The starting design is an 87-residue minibinder that finds no well-defined position on its target, cellular retinoic acid-binding protein 1. All structures and binding effects described here come from computation, not from measurement.

Target sequence: MVDAFCATWKLVDSENFDEYMKALGVGFATRQVGNVTKPTVIISQEGDKVVIRTQSTFKNTEIAFKLGEEFDEATADDRNCKSTVTLEEDKLVHVQKWDGKETKFVREIKDGKLIMNLTFEDIHAVRTYEKA

Starting binder sequence: EDRLTVAAVRDEDDEEVYLALELRGEDGSVLFEAFFEFVIDDDDYEEYVDEFLDEVKDHLSEDVREVVKSYFLKQYGKKFYLAEIAV

Computed backbone of the complex, before any changes:
């Protein structure tokens, strides 16, 4: 159920995120900003839409989508993606596609924390959030 | 012309400031990168900026360092700053 994801989440841990950003082509100065910011992620539901707001000192973004329906997503690192979010075995699976490339975020609730697994090519990063 | 990316971030939780520079040549090659962090009391910001710019003086002309300094000082009260400068 998406209900388990609906909360305000604050980043508390990050592993290998610099390598993930580097693989995406994010420049050095911008990666340093990304490495030190601790975003707040607000996940909510309105009817059949899910809304994810990310707030940070770097950028604020918002996406709204229906599960299983492709949507256009402009990312914080200035990619324009065709994206799809699905719920698979209680995991929120977010796929972004652009320029023939693909990256994937898998969000799950584990021990009351939001665990986000990011993959791009053979790079794997983990970002962990706690309820605010 | 070469491109200099200038970034500054103030961490809300820890009162830390992060300064970063990346210089790229016309061909996109990275010529130099620098990163500096410090914990701020309000009166010390300019001194830390001067320290950072002194550390990179072999990579940036005096004129460029003065422009970068003015950018860092003007943005002190903001949580985030990012700009690109042709040099």
């Amino acid at each position: 159920m998406v209900d388990a994801f609906c909360a305000t989440w604050k980043l508390v841990d990050s592993e290998n995120f610099d390598e993930y950003m580097k693989a995406l082509g994010v420049g050095f100065a911008t990666r340093q900003v990304g490495n030190v910011t601790k975003p707040t992620v607000i996940i909510s539901q309105e009817g059949d839409k899910v809304v994810i707001r990310t707030q940070s000192t770097f950028k604020n973004t918002e996406i709204a989508f229906k599960l299983g329906e492709e949507f256009d997503e402009a990312t914080a690192d200035d990619r324009n993606c065709k994206s799809t979010v699905t719920l698979e075995e209680d995991k929120l699976v977010h796929v972004q596609k652009w320029d023939g490339k693909e990256t994937k975020f898998v969000r799950e609730i584990k021990d009351g924390k939001l665990i986000m697994n990011l993959t791009f090519e053979d790079i794997h990063a983990v970002r962990t959030y706690e309820k605010a | 012309e070469d491109r200099l990316t200038v970034a500054a971030v103030r961490d809300e939780d820890d009162e830390e400031v992060y300064l970063a520079l990346e210089l790229r040549g016309e061909d996109g090659s990275v010529l130099f990168e620098a990163f500096f962090e410090f914990v701020i009391d309000d009166d010390d910001y300019e001194e830390y900026v001067d320290e950072f710019l002194d550390e990179v003086k072999d990579h940036l002309s005096e004129d460029v360092r003065e422009v970068v300094k003015s950018y860092f000082l003007k943005q002190y009260g903001k949580k985030f700053y990012l700009a690109e400068i042709a040099v």

Each mutant is built on the best design so far, the incumbent, and compared with it. Replacements always refer to the binder.

When E12->S, K79->D, F80->M and L82->Y are introduced, the predicted complex is about as tight as before. In the binder's fourth strand, M80 lies against target V33, T57 and F58, while Y82 hydrogen-bonds to target T30 and rests on F58. Binder D79 meets target T57, and S12 finds no regular partner. These contacts bring no overall gain, and the starting design remains the incumbent.

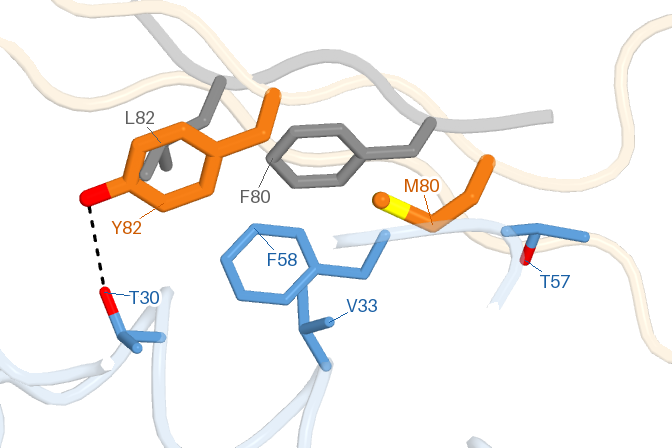
F80->M and L82->Y are shown with target T30, V33, T57 and F58, with old side chains in gray, new ones in orange and target residues in blue. Throughout, dashed lines are the polar contacts of just the one model drawn; the text counts only contacts that most of the models share.

Adding A7->S and V56->A to the binder should make binding tighter. The new hydroxyl group gives S7, in the first strand, a way to hydrogen-bond, and the residue bonds to the backbone of target A29 while sitting against it. A56, in a binder helix, has no lasting contact with the target. Serine is the more obvious contributor, but the replacements are not tested separately. Both pass into the new incumbent.

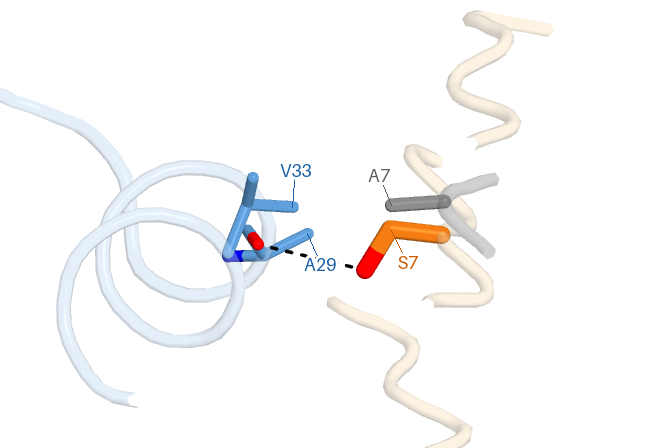
A7->S is shown with target A29 and V33.

With E16->F, Y18->R, F35->M and K79->P, predicted binding gets better, and this mutant becomes the incumbent. Y18, in the second strand, only leaned on target V36. The longer, charged R18 also meets target N35, hydrogen-bonds to Q32 and forms a salt bridge with target D18. Binder positions 35 and 79 give up target Q32 and T57, respectively, and position 16 stays unengaged.

The pose also shifts. Binder T5 moves from target A29 to F28, binder D11 reaches target V36, and binder E12 bonds to the backbone of target K38. Binder S7 loses its hydrogen bond, and V9 leaves target V33. Arginine plausibly helps, although the gain belongs to the whole set.

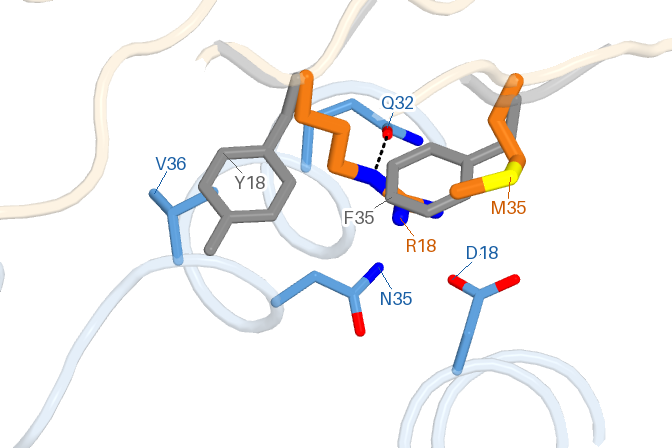
Y18->R and F35->M are shown with target D18, Q32, N35 and V36, with the old binder laid onto the new pose.

When R18->Q is introduced alone, the modelled complex is much weaker, and the binder no longer settles in a reliable position. Glutamine can hydrogen-bond, but it is shorter than arginine and cannot form the salt bridge with target D18. This pose appears to depend on arginine's reach, its charge or both, and R18 is retained.

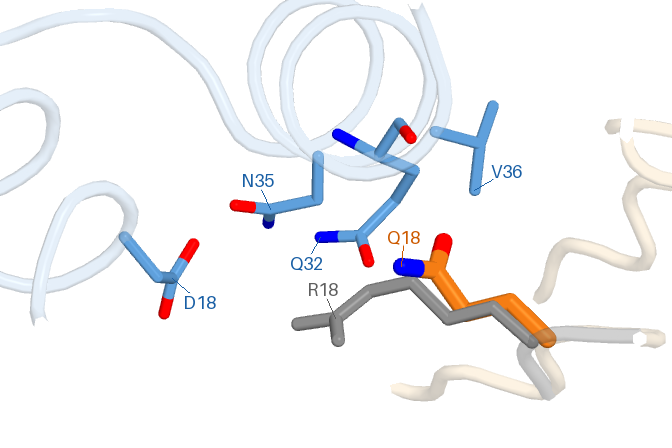
R18->Q is shown with target D18, Q32, N35 and V36, with the mutant laid onto the incumbent's pose.

Adding L82->R to the binder should weaken binding greatly. In the incumbent, L82 rests against F28 and A29, a nonpolar patch on a target helix. With arginine, no dependable pose emerges, probably because a charged group is costly to bury there. Leucine stays.

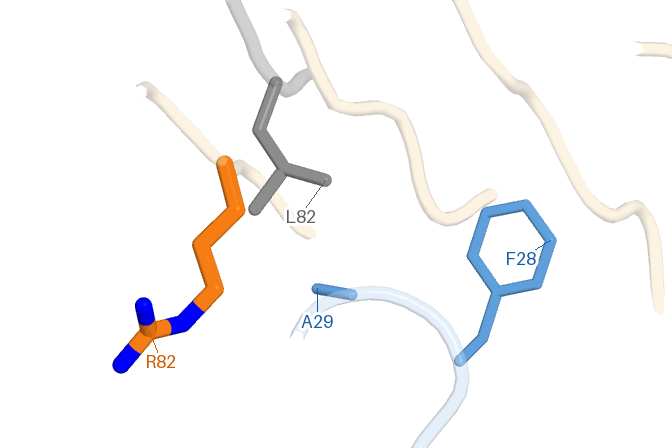
L82->R is shown with target F28 and A29.

As for E22->D, predicted binding gets much better. E22, in the second strand, simply lay against target F28. Aspartate keeps that contact and adds hydrogen bonds to the backbone of F28 and A29. These residues begin a helix, where exposed backbone NH groups welcome a carboxylate, and the shorter side chain presumably places its own at the right distance.

The pose shifts again. Binder T5 and S7 return to target A29, and S7 regains its hydrogen bond, while the links from binder D11 to target V36 and from binder E12 to target K38 are lost. This mutant is the new incumbent.

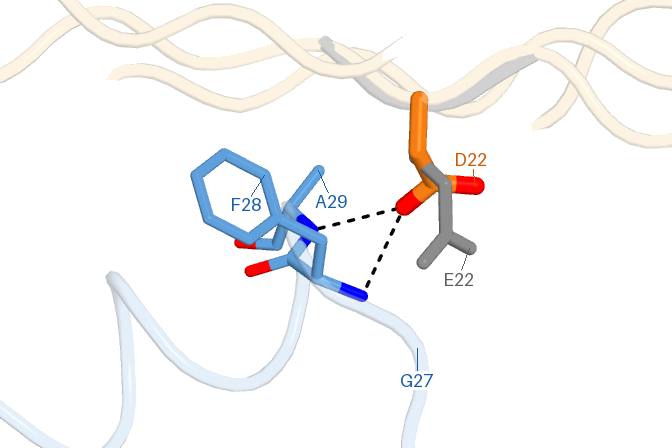
E22->D is shown with target G27, F28 and A29, with the old binder laid onto the new pose.

When F16->M, A34->G, P79->Q and F80->M are introduced, the complex is predicted to be far weaker. The loop residue F16 now rests on target V36, a contact that methionine fails to hold, and binder A20 loses target F28. Binder Q79 keeps target T57, M80 adds V33 to T57 and F58, and position 34 still only grazes F28. Glycine may also loosen the third strand, but no single cause can be assigned. The incumbent stands.

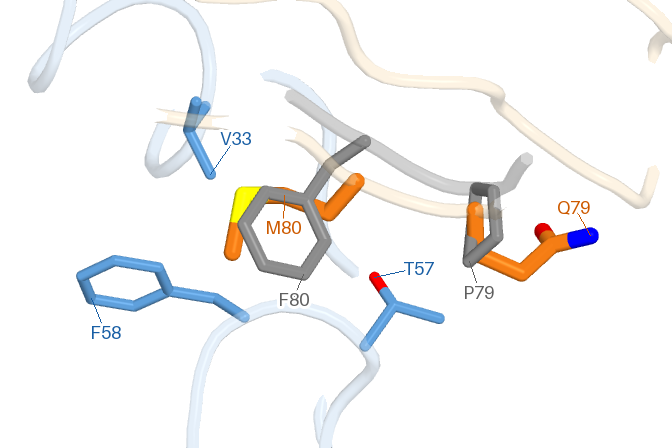
F80->M and P79->Q are shown with target V33, T57 and F58.

Adding R10->W and F16->Y should make binding much weaker. Y16 preserves the aromatic contact with target V36, whereas W10 loses the faint touch that R10 made there. Elsewhere, binder E12 loses a salt bridge with target K10, and binder A20 again leaves target F28. The damage may thus be indirect, and neither replacement is kept.

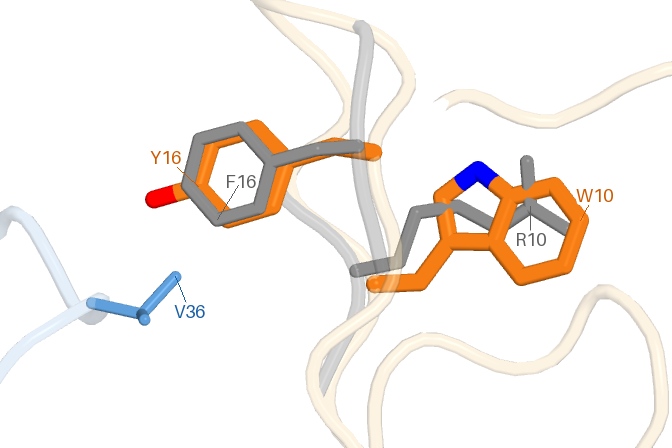
F16->Y and R10->W are shown with target V36.

With L21->M, R24->K, A34->K and F80->V, computed binding improves. Although smaller than phenylalanine, V80 keeps target T57 and F58 and adds V33, and its branched side chain suits a strand. Binder R24 sat near the like charge of target R31, whereas K24 only brushes target G27, which may ease repulsion. Binder positions 21 and 34 remain marginal, near target F28. The contributions cannot be separated, and all four replacements enter the incumbent.

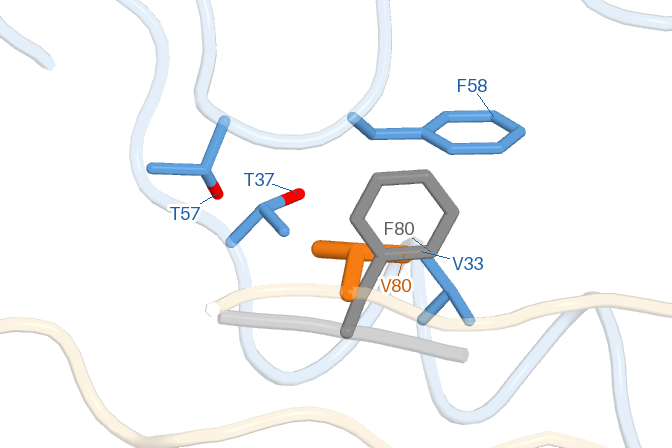
F80->V is shown with target V33, T37, T57 and F58.

When T5->V, E12->D, E33->D and V80->M are introduced, the predicted complex is much weaker. Binder V5 and D33 maintain the contacts with target A29 and F28, respectively. D12, however, loses the salt bridge with target K10, perhaps for lack of reach, and M80 loses target T57. Binder R18 also gives up its bond to target Q32 and its contact with V36. Any of these losses could matter, and the incumbent is unchanged.

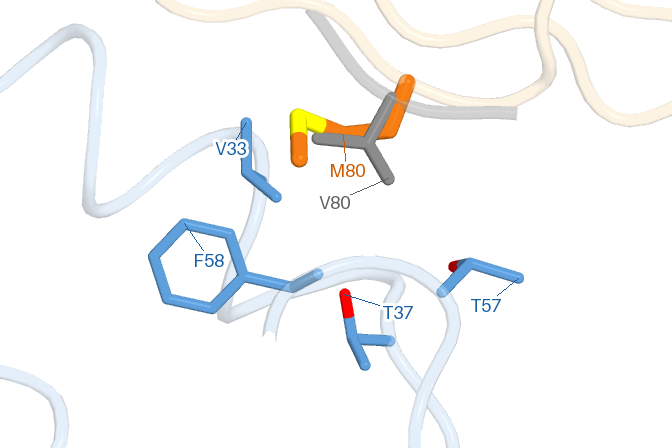
V80->M is shown with target V33, T37, T57 and F58.

Adding S7->N alone should weaken binding sharply. Asparagine keeps the hydrogen bond to the backbone of target A29 and even gains contact with V33. Yet binder D11 loses a salt bridge with target K38, and binder R18 and M35 lose their hydrogen bond and contact, respectively, with target Q32. The larger side chain seems to disturb the surrounding fit, so serine stays.

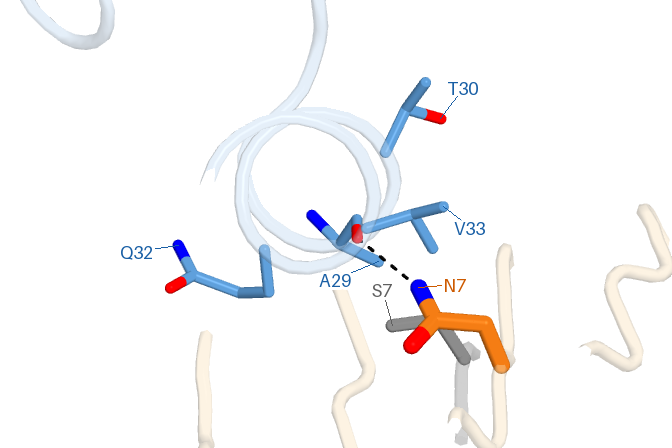
S7->N is shown with target A29, T30, Q32 and V33.

When it comes to R18->K, predicted binding gets worse. In the current pose, R18 lies along target Q32 and V36 and hydrogen-bonds to Q32. Lysine preserves the charge and both side-by-side contacts but not the bond. The D11 salt bridge to target K38 and the F16 contact with target V36 also disappear. Together with the glutamine result, this suggests that arginine's long side chain and guanidinium group matter beyond charge alone. R18 is kept.

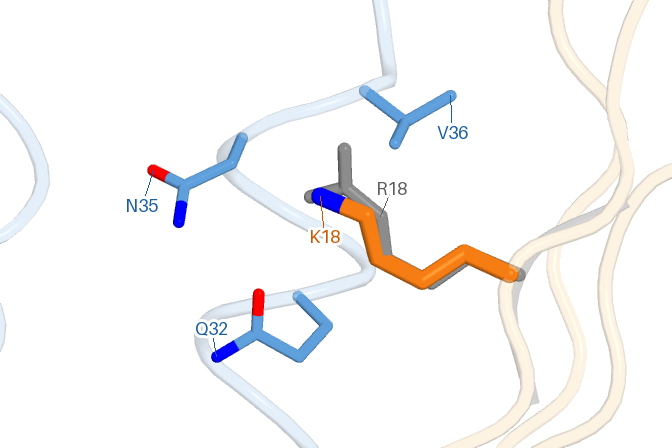
R18->K is shown with target Q32, N35 and V36.

When A20->K and E33->Q are introduced, the modelled complex is far weaker and has no settled arrangement. A20, in the second strand, fits against target F28, A29 and Q32, while binder E33 lies beside F28. A long, charged lysine probably overfills the alanine's space, although the pair is not tested apart. Both replacements are dropped.

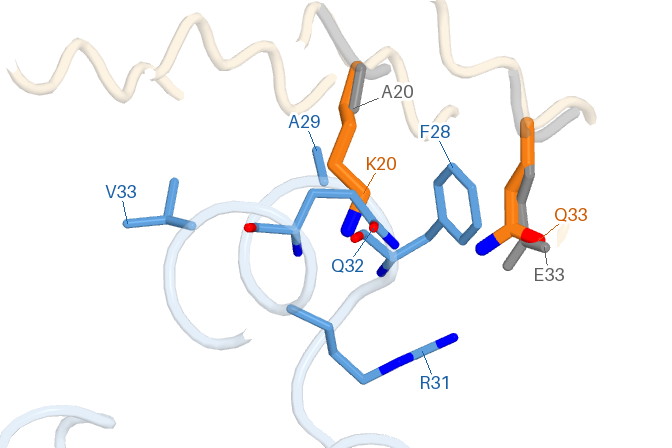
A20->K and E33->Q are shown with target F28, A29, R31, Q32 and V33, with the mutant laid onto the incumbent's pose.

Adding V6->I and E33->N should leave binding about the same. Binder position 6 only skims target A29 with either side chain, and N33 meets target F28 as glutamate did. A negative charge therefore seems unnecessary at position 33, which points toward lysine as the problem in the preceding mutant. The incumbent stays.

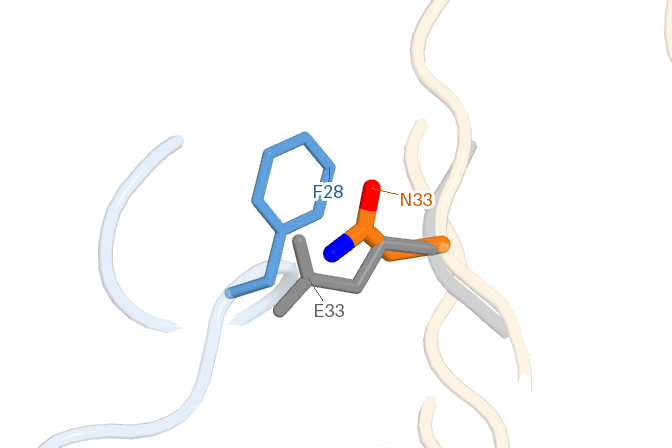
E33->N is shown with target F28.

With D11->S, V30->P, L82->I and E84->S, predicted binding stays roughly where it was. Binder I82 keeps target F58 and trades T30 for V33, remaining a nonpolar partner. Binder S11 exchanges the salt bridge with target K38 for a light touch on V36, so that bridge appears dispensable in this combination. Binder positions 30 and 84 have no persistent partner before or after. None of the replacements is carried forward.

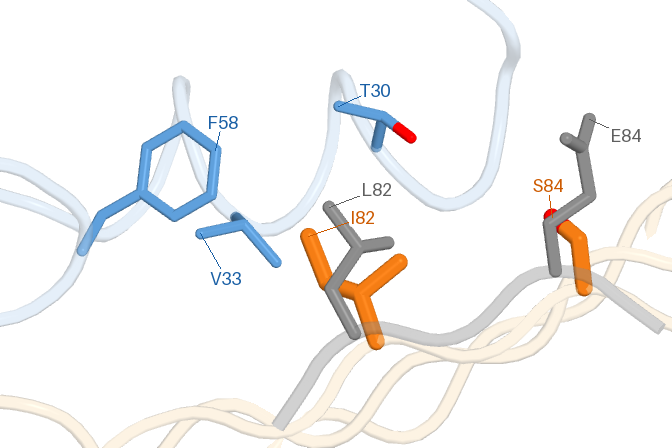
L82->I and E84->S are shown with target T30, V33 and F58.

When V9->A, F16->L, M35->P and P79->Q are introduced, the complex is expected to be much weaker. Binder V9 covers target V33 and V36, whereas alanine scarcely reaches V36. Binder L16 loses target V36, P35 keeps F28 but loses Q32, and Q79 only grazes V36 and T57. The salt bridges from binder D11 and E12 vanish, as does the R18 hydrogen bond. Reduced nonpolar coverage and a proline within the third strand are both plausible causes, and the incumbent is retained.

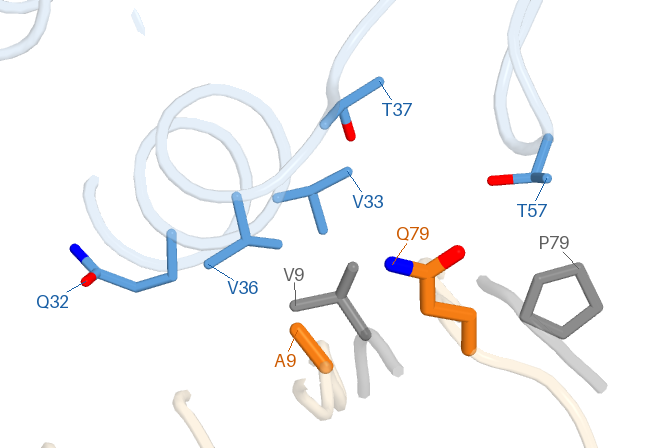
V9->A and P79->Q are shown with target Q32, V33, V36, T37 and T57.

The best design overall carries A7->S, E16->F, Y18->R, L21->M, E22->D, R24->K, A34->K, F35->M, V56->A, K79->P and F80->V. It has a well-defined modelled interface and is predicted to bind far better than the starting design.

Final binder sequence: EDRLTVSAVRDEDDEFVRLAMDLKGEDGSVLFEKMFEFVIDDDDYEEYVDEFLDEAKDHLSEDVREVVKSYFLKQYGKPVYLAEIAV

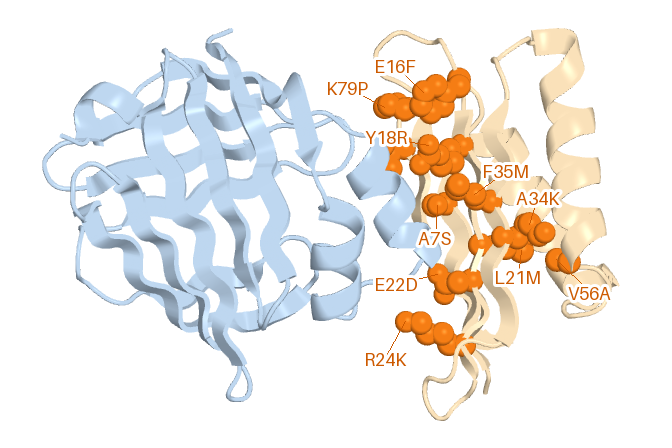
The whole final complex is shown with the target in pale blue, the binder in pale orange and side chains that differ from the start as orange spheres.

The predictions favor a binder that lays its strands across the target helix running from F28 to V36 and reaches the loop at T57 and F58. The best-supported choices, each tested alone, are aspartate at binder position 22 and a small serine at 7 to bond with the backbone at the start of that helix, and arginine at 18 to engage target Q32 and V36.

Around these, the predictions favor nonpolar side chains: leucine or isoleucine at 82 against target F58 and, on evidence from combined replacements, alanine at 20, valine at 9 and 80, phenylalanine at 16 and methionine at 35. Binder D11 and E12 pair with target K38 and K10, although the D11 bridge appears optional. The predictions argue against glutamate at 22, asparagine at 7, glutamine or lysine at 18 and arginine at 82, and probably against bulk at 20. An added local contact offers little when the rest of the interface loosens around it.